# Side-chain swaps in a minibinder against an MT0933-like antitoxin

The target is an MT0933-like antitoxin protein from *Clostridium gasigenes*, possibly a single domain of it. Its site is mostly helical, with nonpolar side chains set among lysines and glutamates.

Target sequence: MGMDELDSKMKRLYNDIKSGEVTKEIAQEATEAMHGIEKMGGEAKEKFGGMMDDMKDGLKKIKNKF

Starting binder sequence: MKKISKEILSDLIDLLISRMDENDDYEEKNKHYKNILIKLLKKSKSKKHKKVLRKMIDVIEKKLSGDLDDPELNEKLNEYFSEFFKLLKEEDQ

The predicted pose of the binder on its target:
Amino acid sequence: MGMDELDSKMKRLYNDIKSGEVTKEIAQEATEAMHGIEKMGGEAKEKFGGMMDDMKDGLKKIKNKF
Amino acid sequence: MKKISKEILSDLIDLLISRMDENDDYEEKNKHYKNILIKLLKKSKSKKHKKVLRKMIDVIEKKLSGDLDDPELNEKLNEYFSEFFKLLKEEDQ
């Protein structure tokens, strides 16, 4: 997975999570995106750090609705 | 739409949050990850799910016995996640 593909996936995940719904399909896509970031290393972690923080907060809010 | 148990989805969300955290303590992060996987294992009623979850836990235990992040173990863990998600989709059919 290249940086452009990862960026597209992160933007879709961000929008899905911000909408307040997480399915097993979204969880799978998020897991794949996290693997991509881990594999690319520090530059990817720095580039997507803000989105990951926002997504983490959104995920916590979704979980609290359970 | 296919449904997953809220308890299972909650644990999957915890795994994601853990992976998104910028925690440089490799041992603490992997121990936390292992604990979440154990919760999933205990909640799972499917033998196929339990088998894949056990394999993931085994990989994490290997990561914890080593000194450095091992890319081969990370790839193997991701392969098991892909299998786990495939099994979750099949269960909903």

The 93-residue minibinder meets the site with helices 1 and 4. Nothing here has been made or assayed, and all structures and binding effects are predictions. Each mutant is built on and compared with the template, the best design so far.

## I13A and L88E

With I13A and L88E, the mutant ranks far lower and yields no reliable pose. Binder Ile13 normally rests against target Val22, Leu59, Lys63 and Phe66, whereas Leu88 only grazes target Lys24. Alanine probably leaves a hydrophobic patch underfilled, although Glu88 may contribute.

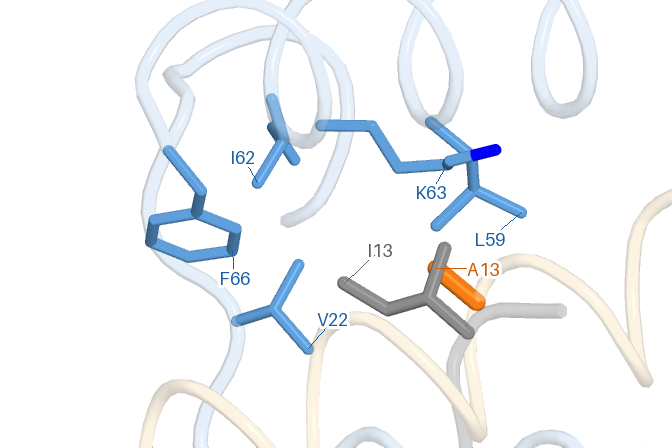
I13A beside target Val22, Leu59 and Phe66, with the old side chain gray, the new one orange and target residues blue. Throughout, dashed lines are the polar contacts of just the one model drawn; the description keeps to bonds found in a majority of the models.

## L9R and F85N

Predicted binding is weaker with L9R and F85N. In helix 1, Arg9 keeps leucine's contact with target Phe66 but loses Val22. In helix 4, Asn85 hydrogen-bonds to target Thr31 and the Ala27 backbone, where phenylalanine lay across both. These bonds may not repay the lost nonpolar surface.

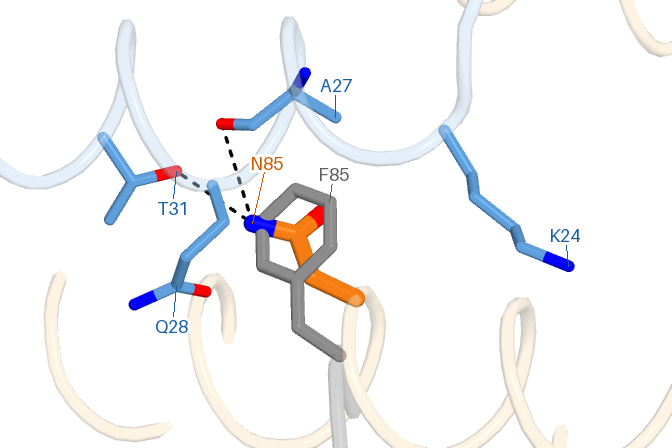
F85N near target Ala27, Gln28 and Thr31.

## R19I and E22T

The R19I and E22T mutant ranks lower. Ile19 still touches target Met34 but cannot form arginine's salt bridge to Glu38, a plausible cost. In the following binder loop, Glu22 has no stable contact, and threonine merely brushes target Met52.

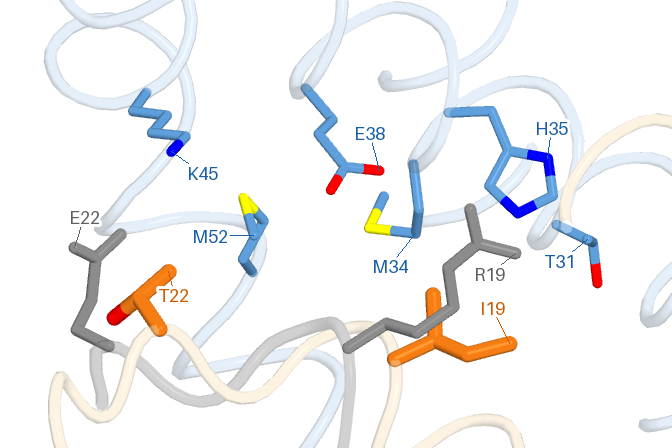
R19I and E22T near target Met34, Glu38 and Met52.

## L9E and F81Q

Together, L9E and F81Q are expected to reduce affinity. Like arginine, Glu9 retains target Phe66 and gives up Val22, suggesting that charge suits this nonpolar spot poorly. Gln81 adds a hydrogen bond to target Thr31, which phenylalanine already touches, without rescuing the mutant.

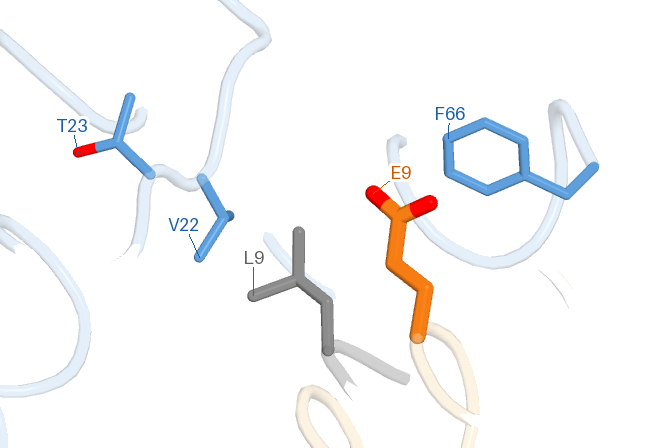
L9E near target Val22 and Phe66.

## L16M and N78Y

Predicted binding is essentially unchanged by L16M and N78Y, so the template stays. Flexible Met16 trades target Thr31 for Ile26 while keeping Ala27, Ala30 and Leu59. Tyr78 extends asparagine's contact with target His35 to Thr31 and Glu32. Broader contact alone need not help.

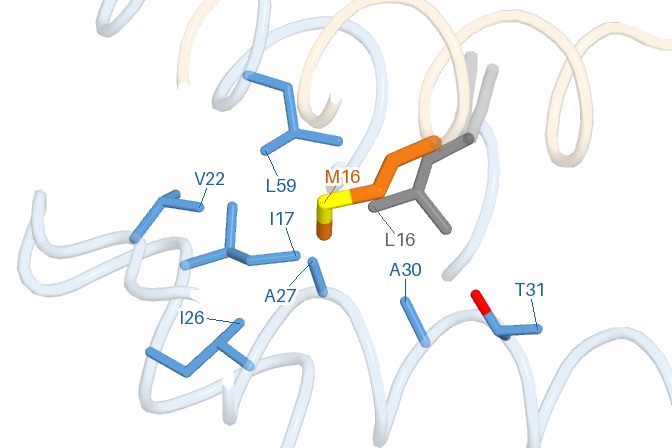
L16M among target Ile26, Ala27, Ala30, Thr31 and Leu59.

## I13A and D14G

Combining I13A with D14G ranks far lower, with no dependable pose. Besides shortening binder residue 13, the pair removes the Asp14 salt bridge to target Lys63 and introduces glycine, which tends to destabilize helices.

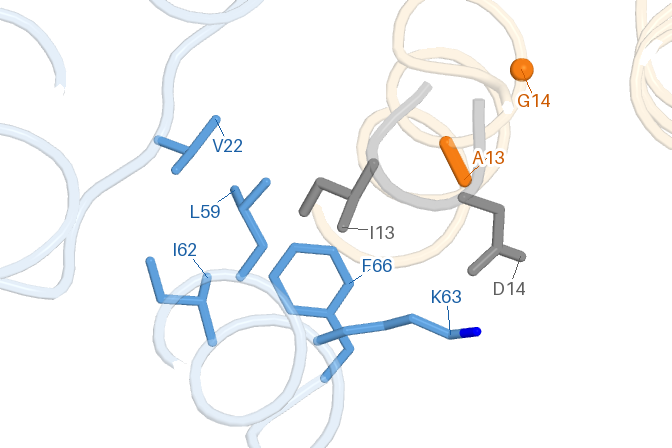
I13A and D14G, overlaid on the template's pose, near target Leu59, Lys63 and Phe66.

## I13N and D21R

The swaps I13N and D21R also rank far lower and leave the pose unresolved. Asparagine would put a polar amide against target Val22 and Leu59. Arg21 replaces a loop aspartate paired with target Lys56, potentially turning attraction into repulsion.

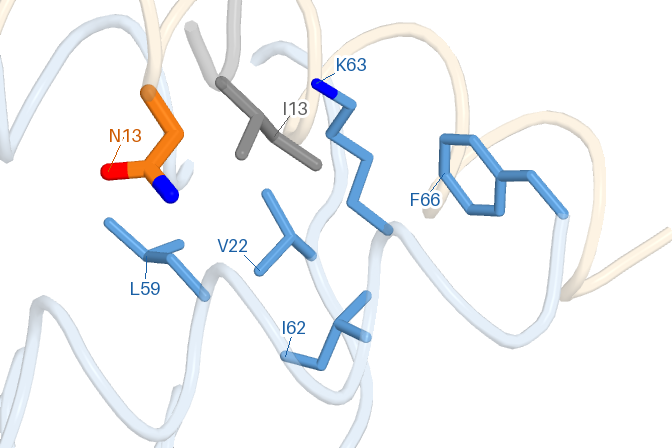
I13N, overlaid on the template's pose, near target Val22, Leu59 and Phe66.

## S10T and N78Q

Predicted binding is stronger with S10T and N78Q, and this mutant becomes the template. Thr10 leans on target Lys63, whereas serine touches Phe66. Gln78 preserves the contact with target His35, which binder Glu75 now also packs against. Slightly larger polar side chains may fit better, but neither swap can be credited alone.

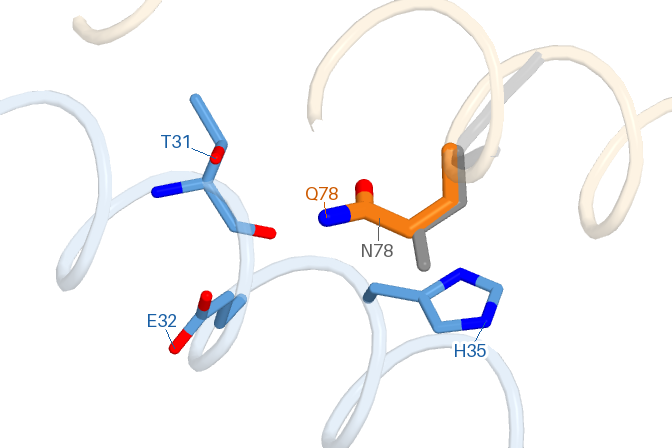
N78Q near target Thr31, Glu32 and His35.

## E22F and Q78N

Introducing E22F with Q78N is expected to reduce affinity sharply. Where glutamate skims target Lys45, binder Phe22 reaches Ile37, Lys45 and Met52. Asn78 still meets target His35, but binder Glu75 loses packing against His35 and Lys39, and Leu16 loses Ala30. These losses may outweigh the ring's contacts.

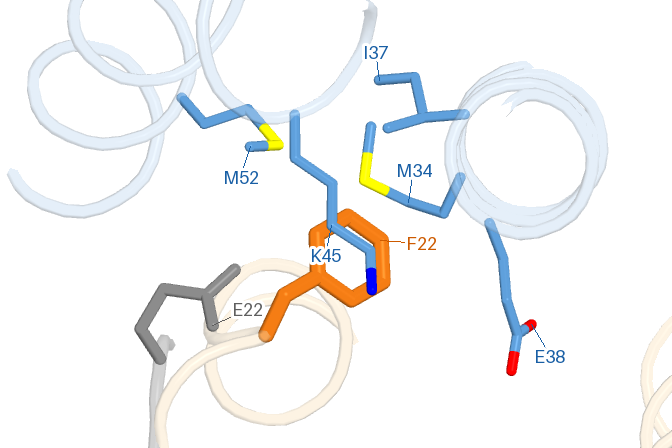
E22F near target Ile37, Lys45 and Met52.

## L9Y and L12I

The mutant carrying L9Y and L12I ranks higher, and both swaps are carried forward. Tyr9 keeps target Val22 and Phe66, adds Ile62 and hydrogen-bonds to the Val22 backbone, combining nonpolar packing with a polar anchor. Ile12 only grazes target Ala27, where leucine has no lasting contact. The binder's N-terminus also engages: Lys2 forms a backbone hydrogen bond with target Lys24, Lys3 touches Glu21, and Ile4 touches Val22. Tyrosine is the likelier contributor, though its effect is not isolated.

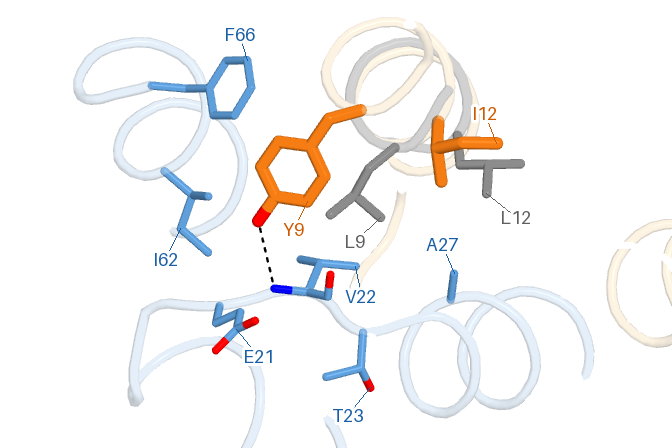
L9Y and L12I near target Val22, Ala27, Ile62 and Phe66.

## E22F and Q78N with Tyr9 and Ile12

On the new template, E22F and Q78N make predicted binding much weaker. Phe22 again reaches target Ile37, Lys45 and Met52. Gln78 hydrogen-bonds to target Thr31 in this template, and the shorter asparagine loses that bond. Binder Leu16 also parts from target Ala30 and Leu59.

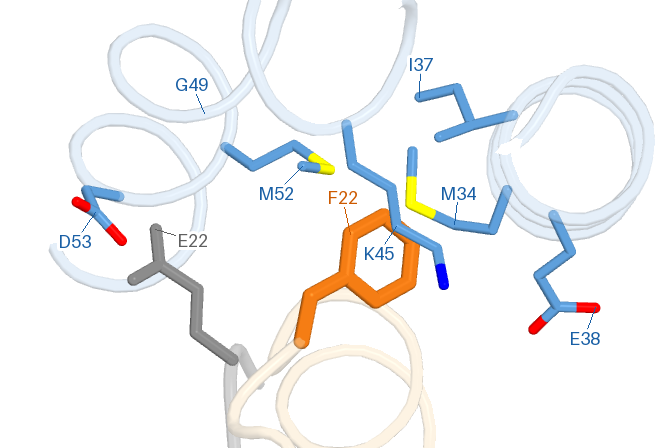
E22F near target Ile37, Lys45, Gly49 and Met52.

## E22F and K29R

Pairing E22F with K29R ranks far lower. Phe22 spreads over target Met34, Ile37, Glu38, Lys45 and Met52, and Arg29 in helix 2 forms a salt bridge to Glu38 that lysine lacks. However, binder Lys2, Lys3 and Ile4 lose their new contacts, so local gains may come at a distant cost.

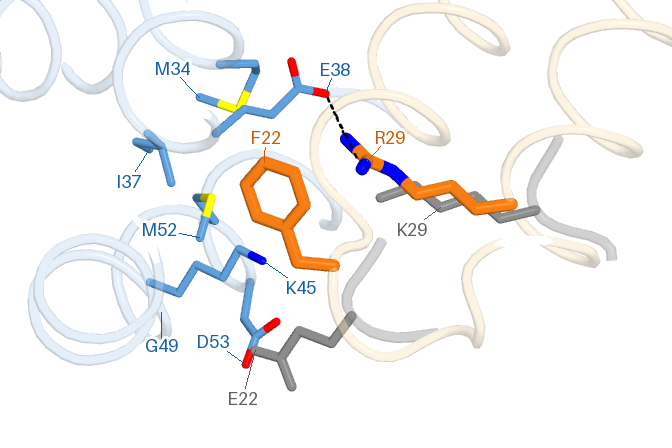
E22F and K29R near target Met34, Ile37, Glu38 and Met52.

## Y9R and D21E

The Y9R and D21E swaps are expected to reduce affinity. Arg9 retains target Phe66 but loses Val22, Ile62 and tyrosine's backbone hydrogen bond. Glu21 preserves the salt bridge to target Lys56, making position 9 the likelier cause.

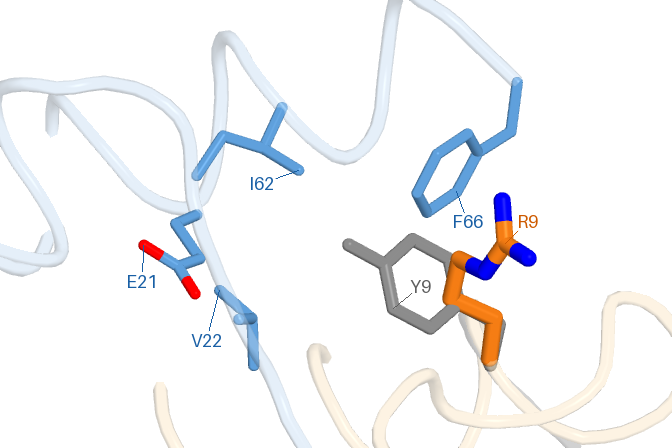
Y9R near target Val22, Ile62 and Phe66.

## E22F and D69N

Predicted binding is far weaker with E22F and D69N. Phe22 covers the same patch as it does alongside Arg29, and the binder's N-terminal contacts again disappear. Neither aspartate nor asparagine at loop position 69 steadily meets the target, so the contacts leave that release unexplained.

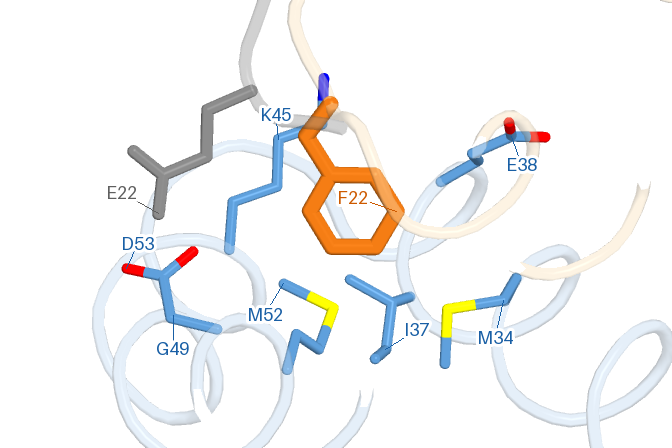
E22F near target Met34, Ile37, Glu38, Lys45 and Met52.

## I13F and L88M

With I13F and L88M, the design ranks far lower. Phe13 gains target Ile26, Ile62 and Phe66 but loses Val22. Met88 abandons leucine's contact with target Lys24, and the binder's N-terminal contacts vanish. The ring may be too bulky here, though either swap could be responsible.

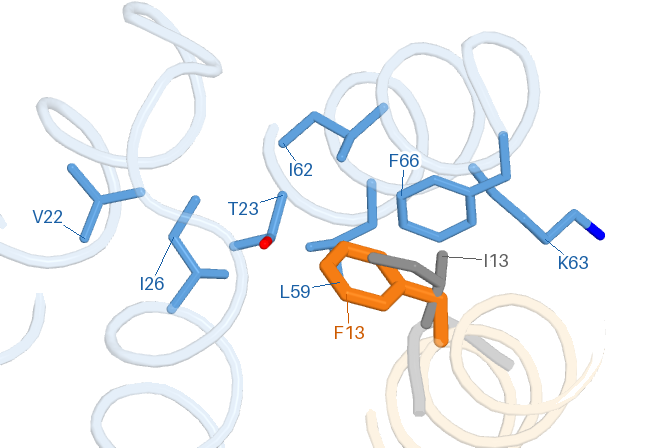
I13F among target Val22, Ile26, Leu59, Ile62 and Phe66.

## E22F and Y33L

The combination of E22F and Y33L is expected to enhance affinity and becomes the template. Phe22 replaces a glancing contact with target Gly49 by packing against Met34, Ile37, Glu38, Lys45 and Met52. Binder Lys3 lets go, but Lys2 and Ile4 hold. Neither tyrosine nor leucine at position 33, in helix 2, steadily touches the target. Because every other Phe22 mutant ranks far lower, Leu33 may help the binder accommodate the ring, an inference the contacts cannot confirm.

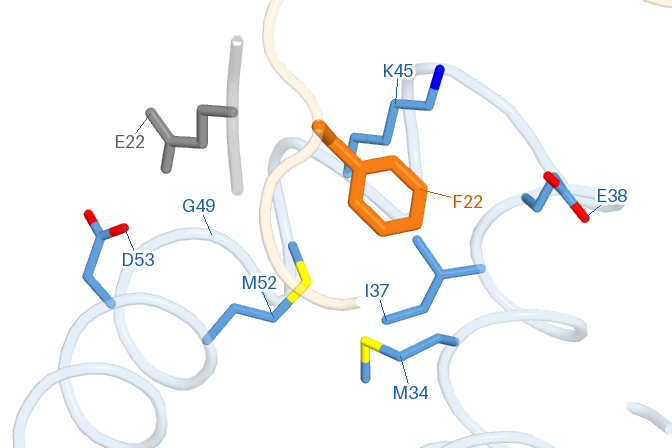
E22F against target Met34, Ile37, Glu38, Lys45 and Met52.

## What the target wants from a binder

The last template is the best design overall. It carries L9Y, S10T, L12I, E22F, Y33L and N78Q, has a confidently modelled interface and ranks far higher than the start.

Final binder sequence: MKKISKEIYTDIIDLLISRMDFNDDYEEKNKHLKNILIKLLKKSKSKKHKKVLRKMIDVIEKKLSGDLDDPELNEKLQEYFSEFFKLLKEEDQ

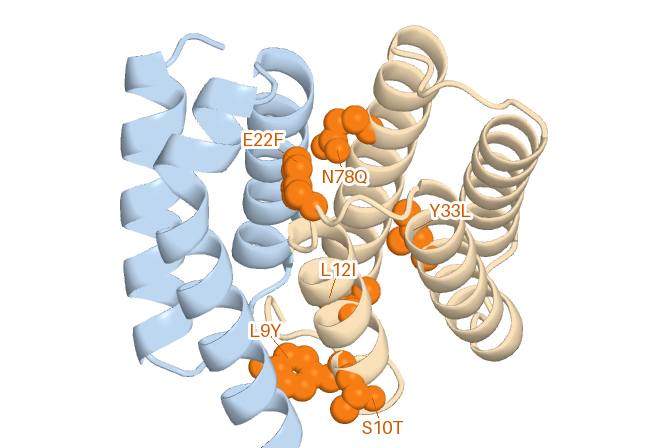
The final complex, with the target pale blue, the binder pale orange and side chains differing from the start as orange spheres.

The predictions favor a hydrophobic face on helix 1: tyrosine at binder position 9 against target Val22, Ile62 and Phe66, isoleucine at 13, and Leu16, Ile17 and Met20 around target Leu59. At its edges, they favor Thr10 and charged partners, with Asp14 facing target Lys63 and Arg19 facing Glu38. On helix 4, Gln78 meets target Thr31 and His35, Phe81 and Phe85 cover Thr31 and Ala27, and Glu75 and Asp92 pair with Lys39 and Lys24. Phenylalanine at 22 is favored only alongside Leu33.

Although every swap is assessed in a pair, the predictions argue against charge at position 9, against small, polar or aromatic replacements for Ile13, and against new contacts that displace the binder's N-terminus from target Val22 and Lys24.